# Designing a nanobody against a virion structural protein

Target, a virion structural protein: MIHNPKVHGPLLRVKSHYNLSSNDFVVTGMAALAVSVRRQIDPQHISISIKKDVWDKLIAKYPNLKAETVKNSIRNQRYIRLLSDVYAECEDVPSKDINWYSGYQFLKANVLKKELIGLRAEATKKKNQEFYDKLLEQFK

Starting nanobody, numbered sequentially along the chain: EVQLVESGGGLVQAGGSLGLSCSASGLTFSWRPRGWYRQAPGKQREFVARISGGGSTDYADTVKGRFTISRDNAKNTVYLQMNSLKPEDTAVYYCSSSSGFGVLYWGQGTLVTVSS

Predicted structure:
Amino acid sequence: MIHNPKVHGPLLRVKSHYNLSSNDFVVTGMAALAVSVRRQIDPQHISISIKKDVWDKLIAKYPNLKAETVKNSIRNQRYIRLLSDVYAECEDVPSKDINWYSGYQFLKANVLKKELIGLRAEATKKKNQEFYDKLLEQFK
Amino acid sequence: EVQLVESGGGLVQAGGSLGLSCSASGLTFSWRPRGWYRQAPGKQREFVARISGGGSTDYADTVKGRFTISRDNAKNTVYLQMNSLKPEDTAVYYCSSSSGFGVLYWGQGTLVTVSS
């Protein structure tokens, strides 16, 4: 069982609402980090990656889904909003980068860390540098 | 180190066409979404077009029907075909690559000038 209700609750709701199975998507981003480091981190939003074939069926079945920009202090990326707190992207995550935990697929911890290291190296603003350093500390 | 390099910018007459490309190196995953944003002088950077690793596309309303984004995953390259260009399309165009945290890597930009 996922012991972070701010991750588990939204995942249950999106599965129920859209009739998805756990193998239809991979949890990514802050939600995947929070679970991987076993901390009660509020990810604010759940990011999931859905492979193309499932994605196409989802979009066809729910034509009112639309892209919107998810903004915060460090990001400005477009996603499809599935629920108020669940966003999706059409990505075919390779199986080698996926870890199964409590019946869900998550992006592997080493992949998340590698991406954070790259983001830290590119960051020029002090607030972004501090944010990435704080996240990287979670992998200790 | 992630490096995104745009090319293909230049001066073009209104009603004309221009193709941009963006090559990438150092990406952890080539299947991440790629996109184009633009910034006109004195304005904030705005979304133009985006393509997922699986090929799903999304466009800003102001460019829909005129611009086409595509990608070649084997070459780690994303393209933006711009048709029916207007002076309002004048901007520095930046390509982007997504990460698992919704944070974008950016290129250096390529200037597109559309004259009337």

All structures and binding effects here come from computer models of the interface, not from measurement.

## Around the CDR loops

Binder Gly53, in CDR2, only grazes target Cys90. What happens when G53K puts a long, positive side chain there?

Result: Predicted binding is essentially unchanged, so the starting design remains the reference for comparison. Lys53 forms no lasting contact with the target, which suggests that there is room for it but no partner for its charge.

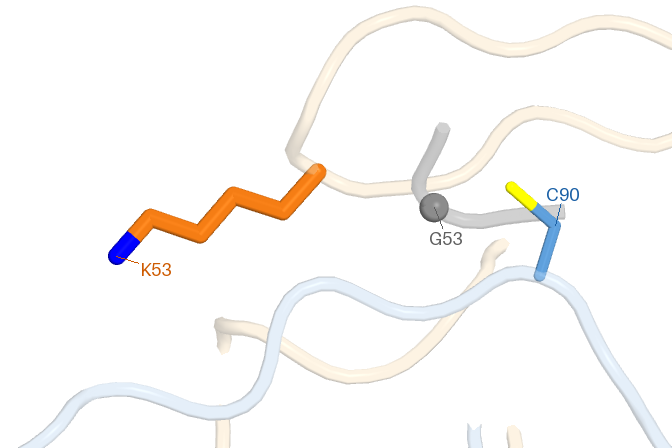
Binder mutation G53K near target Cys90, with the old side chain gray, the new one orange and target residues blue. Dashes in these pictures mark polar contacts in a single prediction; the text counts only contacts that most of the models share.

In CDR2, binder Gly54 brushes target Lys52 and Cys90. In CDR3, binder Phe101 nestles among target Gly29, Met30, Leu33, Leu112, Leu116 and Leu119, and its backbone hydrogen-bonds to Arg75. How does a variant with G54D and F101Y fare?

Result: The pair is predicted to weaken binding greatly, and no reliable pose emerges. A tyrosine hydroxyl may be costly to bury in so hydrophobic a pocket, but the aspartate could also be responsible.

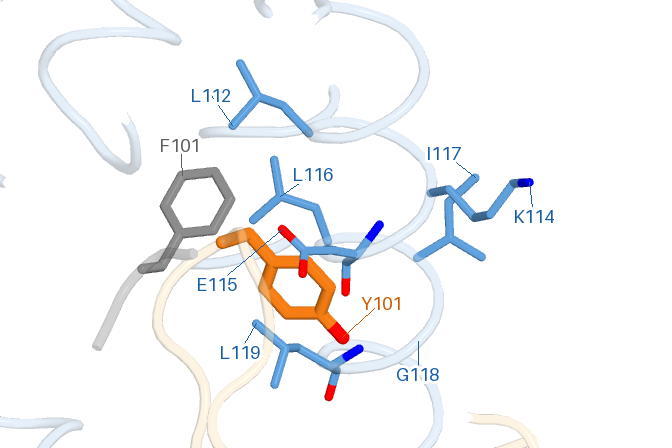
Binder mutation F101Y, with the variant laid onto the reference pose, near target Leu112, Leu116 and Leu119.

Binder Trp31, in CDR1, lies against target Glu91, Val93 and Pro94, while binder Ser99, in CDR3, skims target Gln77, Glu115 and Leu119. What do W31R and S99Y do together?

Result: They are predicted to weaken binding severely, leaving the placement of the nanobody uncertain. Arginine may replace the broad indole ring poorly, and tyrosine may crowd position 99. This variant cannot separate those effects.

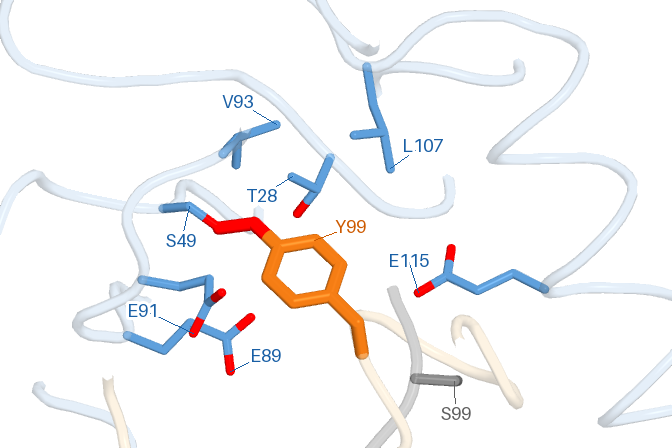
Binder mutation S99Y, shown with target residues including Glu91, Leu107 and Glu115.

Binder Arg32, in CDR1, forms salt bridges with target Glu91 and Glu115. What follows when R32Y exchanges its charge for an aromatic ring?

Result: This mutation alone is predicted to weaken binding sharply, and the complex has no dependable pose. Tyrosine can donate a hydrogen bond but cannot balance the glutamates' charge, which is the likely problem.

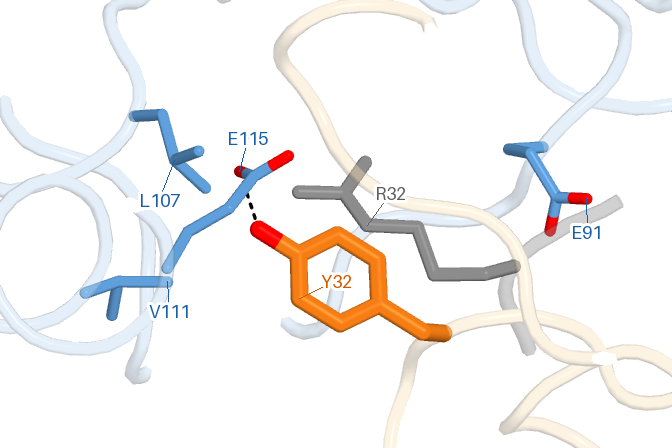
Binder mutation R32Y near target Glu91 and Glu115.

Binder Arg50, in CDR2, makes a salt bridge with target Glu89, and binder Phe101 occupies the leucine-rich pocket. What is the effect of combining R50D with F101I?

Result: The variant is predicted to weaken binding greatly, with no trustworthy arrangement of the chains. Aspartate may repel target Glu89, while isoleucine, though hydrophobic, may not fill the pocket as a flat ring does. Either could account for the loss.

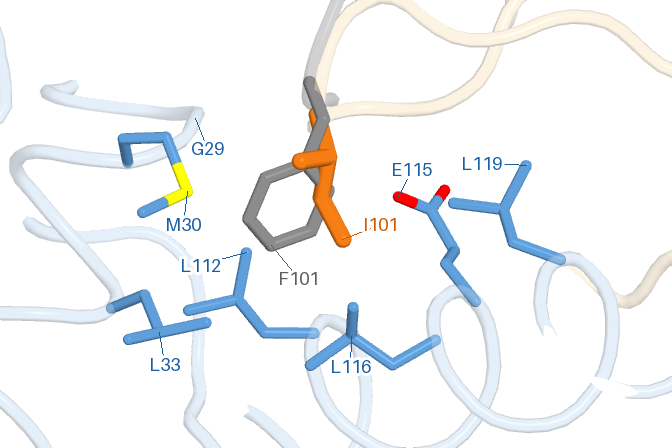
Binder mutation F101I among target Met30, Leu33, Leu112, Leu116 and Leu119.

Within CDR1, binder Phe29 rests on target Val111 and Glu115, and binder Pro33 on target Glu91. How does the interface respond to F29K with P33Y?

Result: These mutations are predicted to weaken binding heavily, and their contacts cannot be modelled with confidence. Lysine gives up an aromatic packing surface, and tyrosine may be too bulky for position 33, though neither is tested alone.

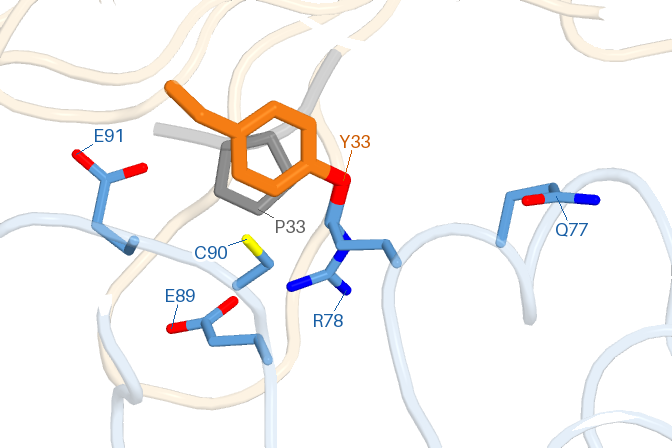
Binder mutation P33Y near target Glu89, Cys90 and Glu91.

## CDR3 and the CDR1 aromatic patch

Binder Ser99 has only glancing contact with target Gln77, Glu115 and Leu119. Further along CDR3, binder Tyr105 leans on target Leu119 and Glu122. What if both become threonine, through S99T and Y105T?

Result: The pair is predicted to strengthen binding, and this variant becomes the reference. Thr99 packs against target Leu119 and makes a backbone hydrogen bond to Gln77, while Thr105 keeps contact with Glu122. Threonine's extra methyl group may give position 99 a snugger fit, but the gain belongs to the pair.

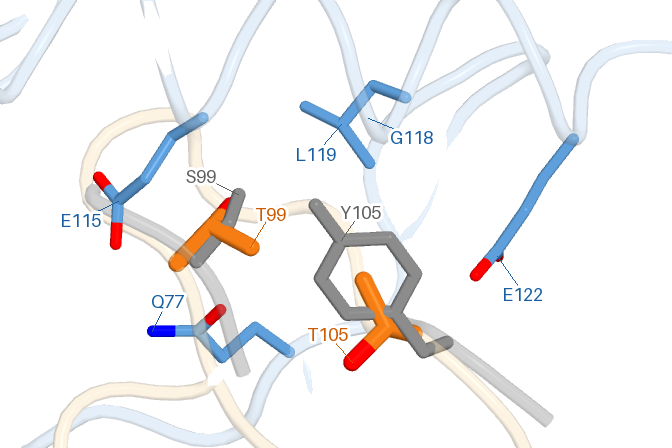
Binder mutations S99T and Y105T near target Gln77, Leu119 and Glu122.

In this reference, binder Trp31 covers target Glu91, Val93, Pro94 and Leu107. How does a different aromatic residue, introduced by W31Y, compare?

Result: The swap is predicted to weaken binding. Tyr31 holds on to target Val93 and Pro94 but no longer packs against Glu91 or Leu107, and binder Arg50 loses contact with target Arg78. The smaller ring probably cannot span the whole patch.

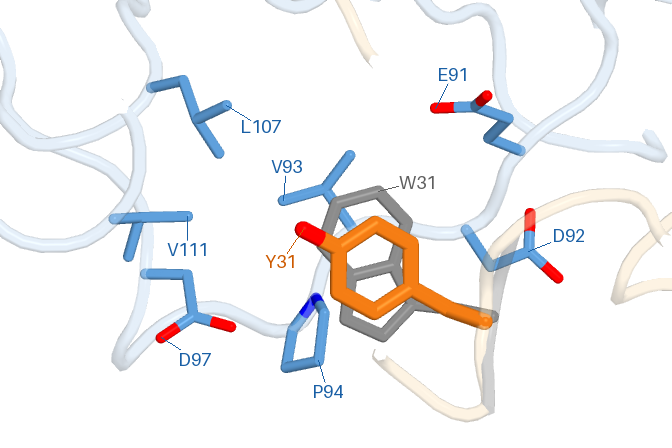
Binder mutation W31Y beside target Glu91, Val93, Pro94 and Leu107.

Binder Trp31 still covers that patch, and binder Leu104, in CDR3, lies against target Asn76 and Gln77 with a backbone hydrogen bond to Asn76. What comes of W31H together with L104T?

Result: The combination is predicted to weaken binding greatly, and the nanobody shifts on the target. His31 touches target Pro94, Leu107 and Val111 and hydrogen-bonds to Glu115, while Thr104 hardly reaches Gln77. Binder Arg32 trades its salt bridge with target Glu91 for one with Glu89, and binder Phe29 leaves target Val111. Shrinking both side chains may loosen the original fit more than the new contacts can repay.

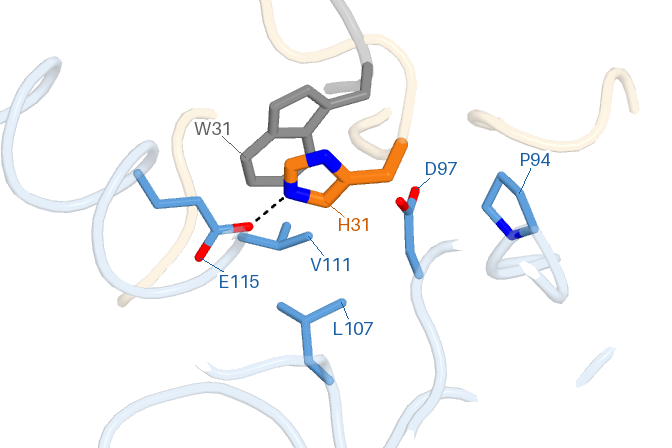
Binder mutation W31H, with the old binder laid onto the new pose, near target Pro94, Leu107, Val111 and Glu115.

Next to binder Phe101 in its pocket, binder Gly102 makes backbone hydrogen bonds with target Asn76, Gln77 and Tyr79. What happens with F101Y and G102F?

Result: This variant is predicted to weaken binding drastically, and it finds no convincing pose. Glycine probably lets the backbone approach the target loop closely, which a phenyl ring could prevent. The added hydroxyl at 101 is also suspect, although it is never tested by itself.

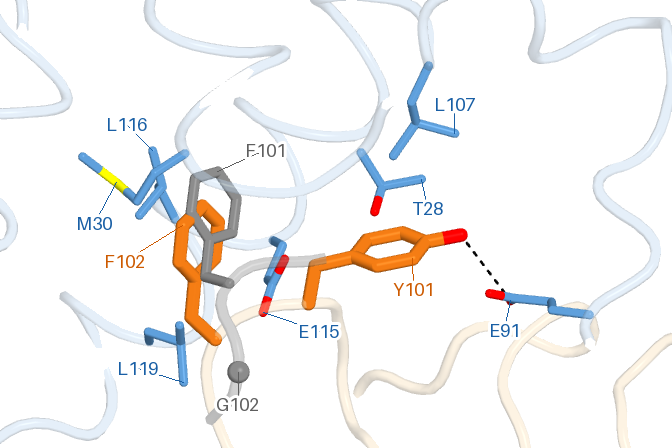
Binder mutations F101Y and G102F, shown with target residues including Met30, Leu116 and Leu119.

## Beside the target's glutamates

Binder Pro33 sits against target Glu89 and Glu91, and binder Ser56, in CDR2, now only brushes target Trp55 and Asp56. How do P33A and S56N affect the complex?

Result: Together they are predicted to strengthen binding, and both carry forward into the new reference. Ala33 makes a backbone hydrogen bond to target Glu91, and Asn56 hydrogen-bonds to target Trp55, although binder Gly100 loses its backbone bond to target Gly29. Unlike proline, alanine has a backbone NH to donate. That is a plausible source of the gain, but asparagine may contribute too.

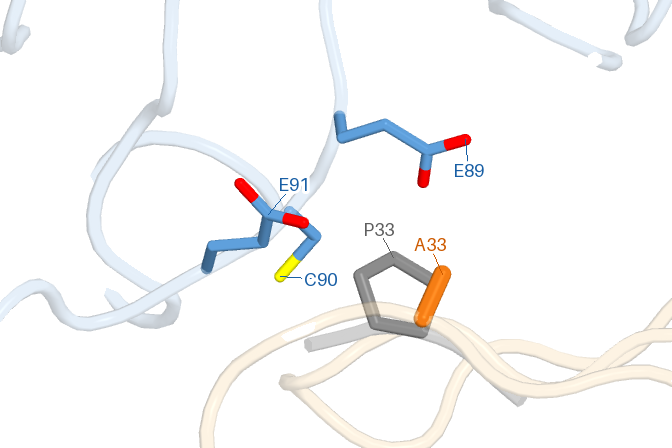
Binder mutation P33A near target Glu89, Cys90 and Glu91.

Binder Thr105 now touches target Leu119 and Glu122. What does T105R do at this end of CDR3?

Result: The mutation is predicted to strengthen binding, making this variant the reference. Arg105 lies along target Gly118, Leu119 and Glu122 and forms a salt bridge with Glu122. Binder Gly100 regains its bond to target Gly29, while binder Trp106 loses a backbone bond to target Glu122. Arginine probably suits this helix because its long chain packs while its tip supplies a charge that tyrosine and threonine lack.

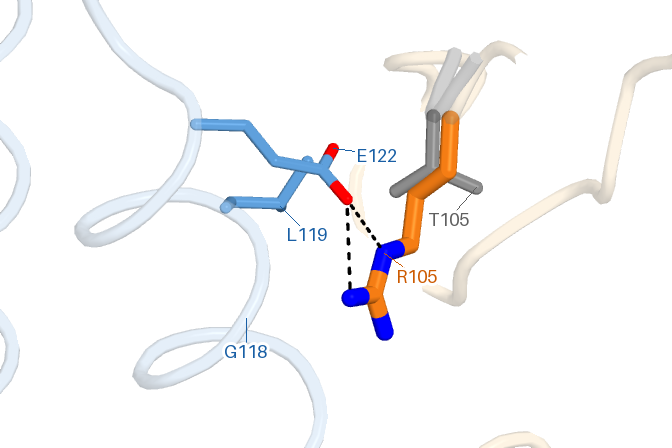
Binder mutation T105R beside target Gly118, Leu119 and Glu122.

Binder Trp31 now contacts target Glu91, Val93, Pro94, Asp97, Leu107 and Val111, with a hydrogen bond to Asp97. What does W31R do on its own among these acidic and nonpolar neighbours?

Result: It is predicted to weaken binding greatly. Arg31 finds a salt bridge with target Asp92 but gives up the tryptophan's packing. Binder Phe29 moves from target Lys114 and Glu115 toward Val93 and Pro94, and binder Leu27 loses target Lys114. As the tyrosine and histidine variants also suggest, broad coverage seems to matter more here than a new polar contact.

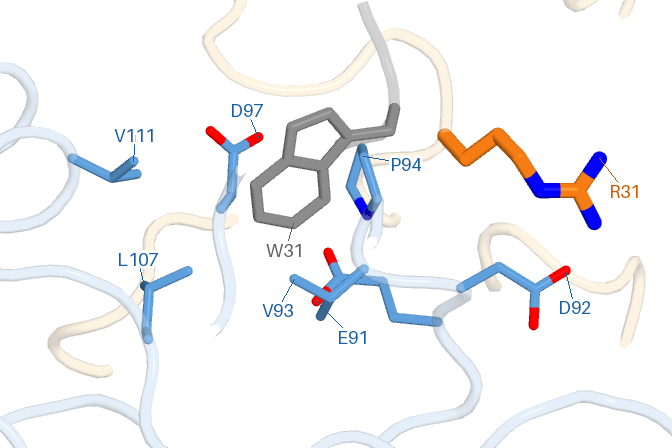
Binder mutation W31R near target Asp92, Val93, Pro94, Asp97 and Leu107.

Binder Arg32 still pairs with target Glu91 and Glu115. What is the effect of reversing its charge with R32E?

Result: The reversal is predicted to weaken binding severely, and no credible pose remains. A glutamate between glutamates probably turns attraction into repulsion. Since neutral tyrosine also fares badly, the positive charge itself appears important.

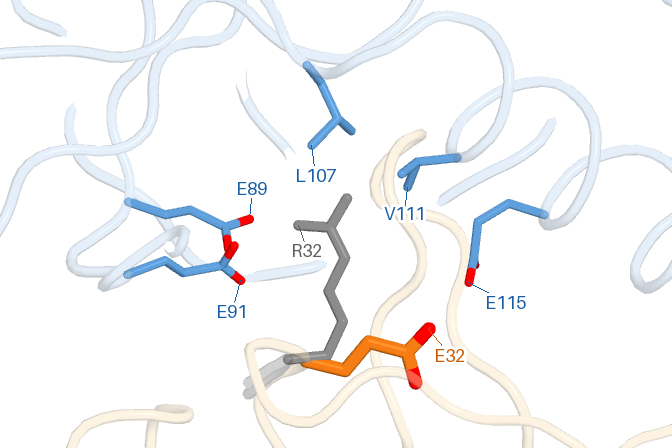
Binder mutation R32E near target Glu89, Glu91 and Glu115.

## The CDR2 edge

In the current reference, binder Asn56 rests against target Lys52 and Cys90. How does the larger side chain from N56Y fare?

Result: Predicted binding stays about level, and the reference keeps Asn56. Tyr56 packs against target Trp55 instead, while binder Arg50 comes close to the like-charged target Arg78. The position seems tolerant, perhaps exchanging one modest contact for another.

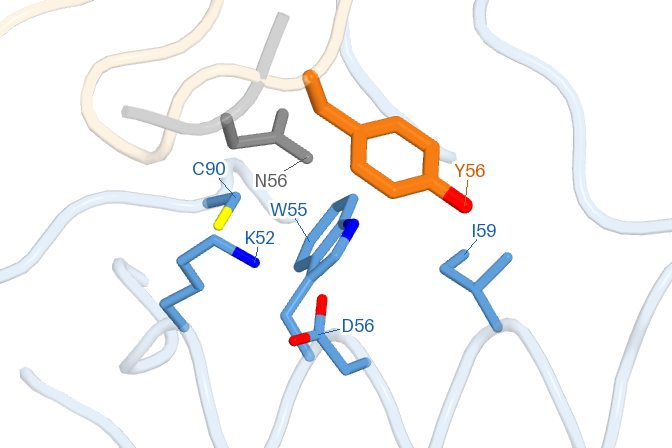
Binder mutation N56Y near target Lys52, Trp55 and Cys90.

## The whole interface

The best design carries P33A, S56N, S99T and Y105R, which together are predicted to strengthen binding greatly over the start, with a confidently modelled interface.

Final nanobody: EVQLVESGGGLVQAGGSLGLSCSASGLTFSWRARGWYRQAPGKQREFVARISGGGNTDYADTVKGRFTISRDNAKNTVYLQMNSLKPEDTAVYYCSSSTGFGVLRWGQGTLVTVSS

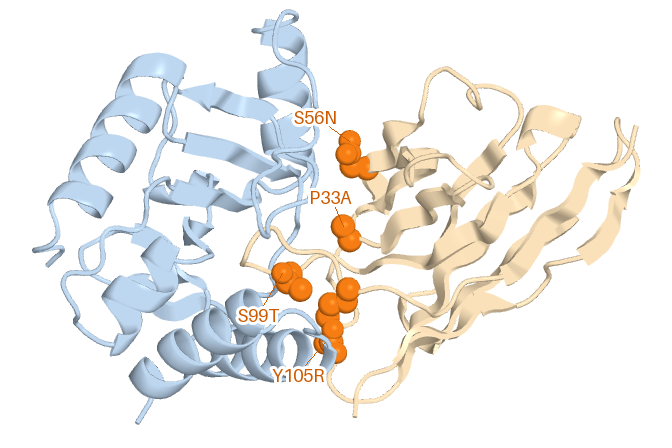
The final complex, with the target pale blue, the binder pale orange and the side chains that differ from the start as orange spheres.

## What this target wants

The predictions favor a broad tryptophan at binder position 31, covering target Val93, Pro94 and Leu107. They also favor binder Arg32 between target Glu91 and Glu115, and binder Arg105 beside target Glu122. Single mutations support each of these choices.

With less certainty, because the evidence comes from paired mutations, they favor keeping binder Phe101 in the hydrophobic pocket, Gly102 and Leu104 against the target loop around Gln77, Phe29 on target Val111, and Arg50 opposite target Glu89. The same caution applies to small side chains at binder positions 33 and 99, where alanine offers a backbone NH and threonine adds packing. Binder positions 53 and 56 appear more permissive.

The predictions argue against shrinking binder Trp31 or trading it for a charge, and against removing or reversing the charge of binder Arg32. More tentatively, they discourage altering the Phe101 ring or placing bulky aromatics at binder positions 33, 99 and 102.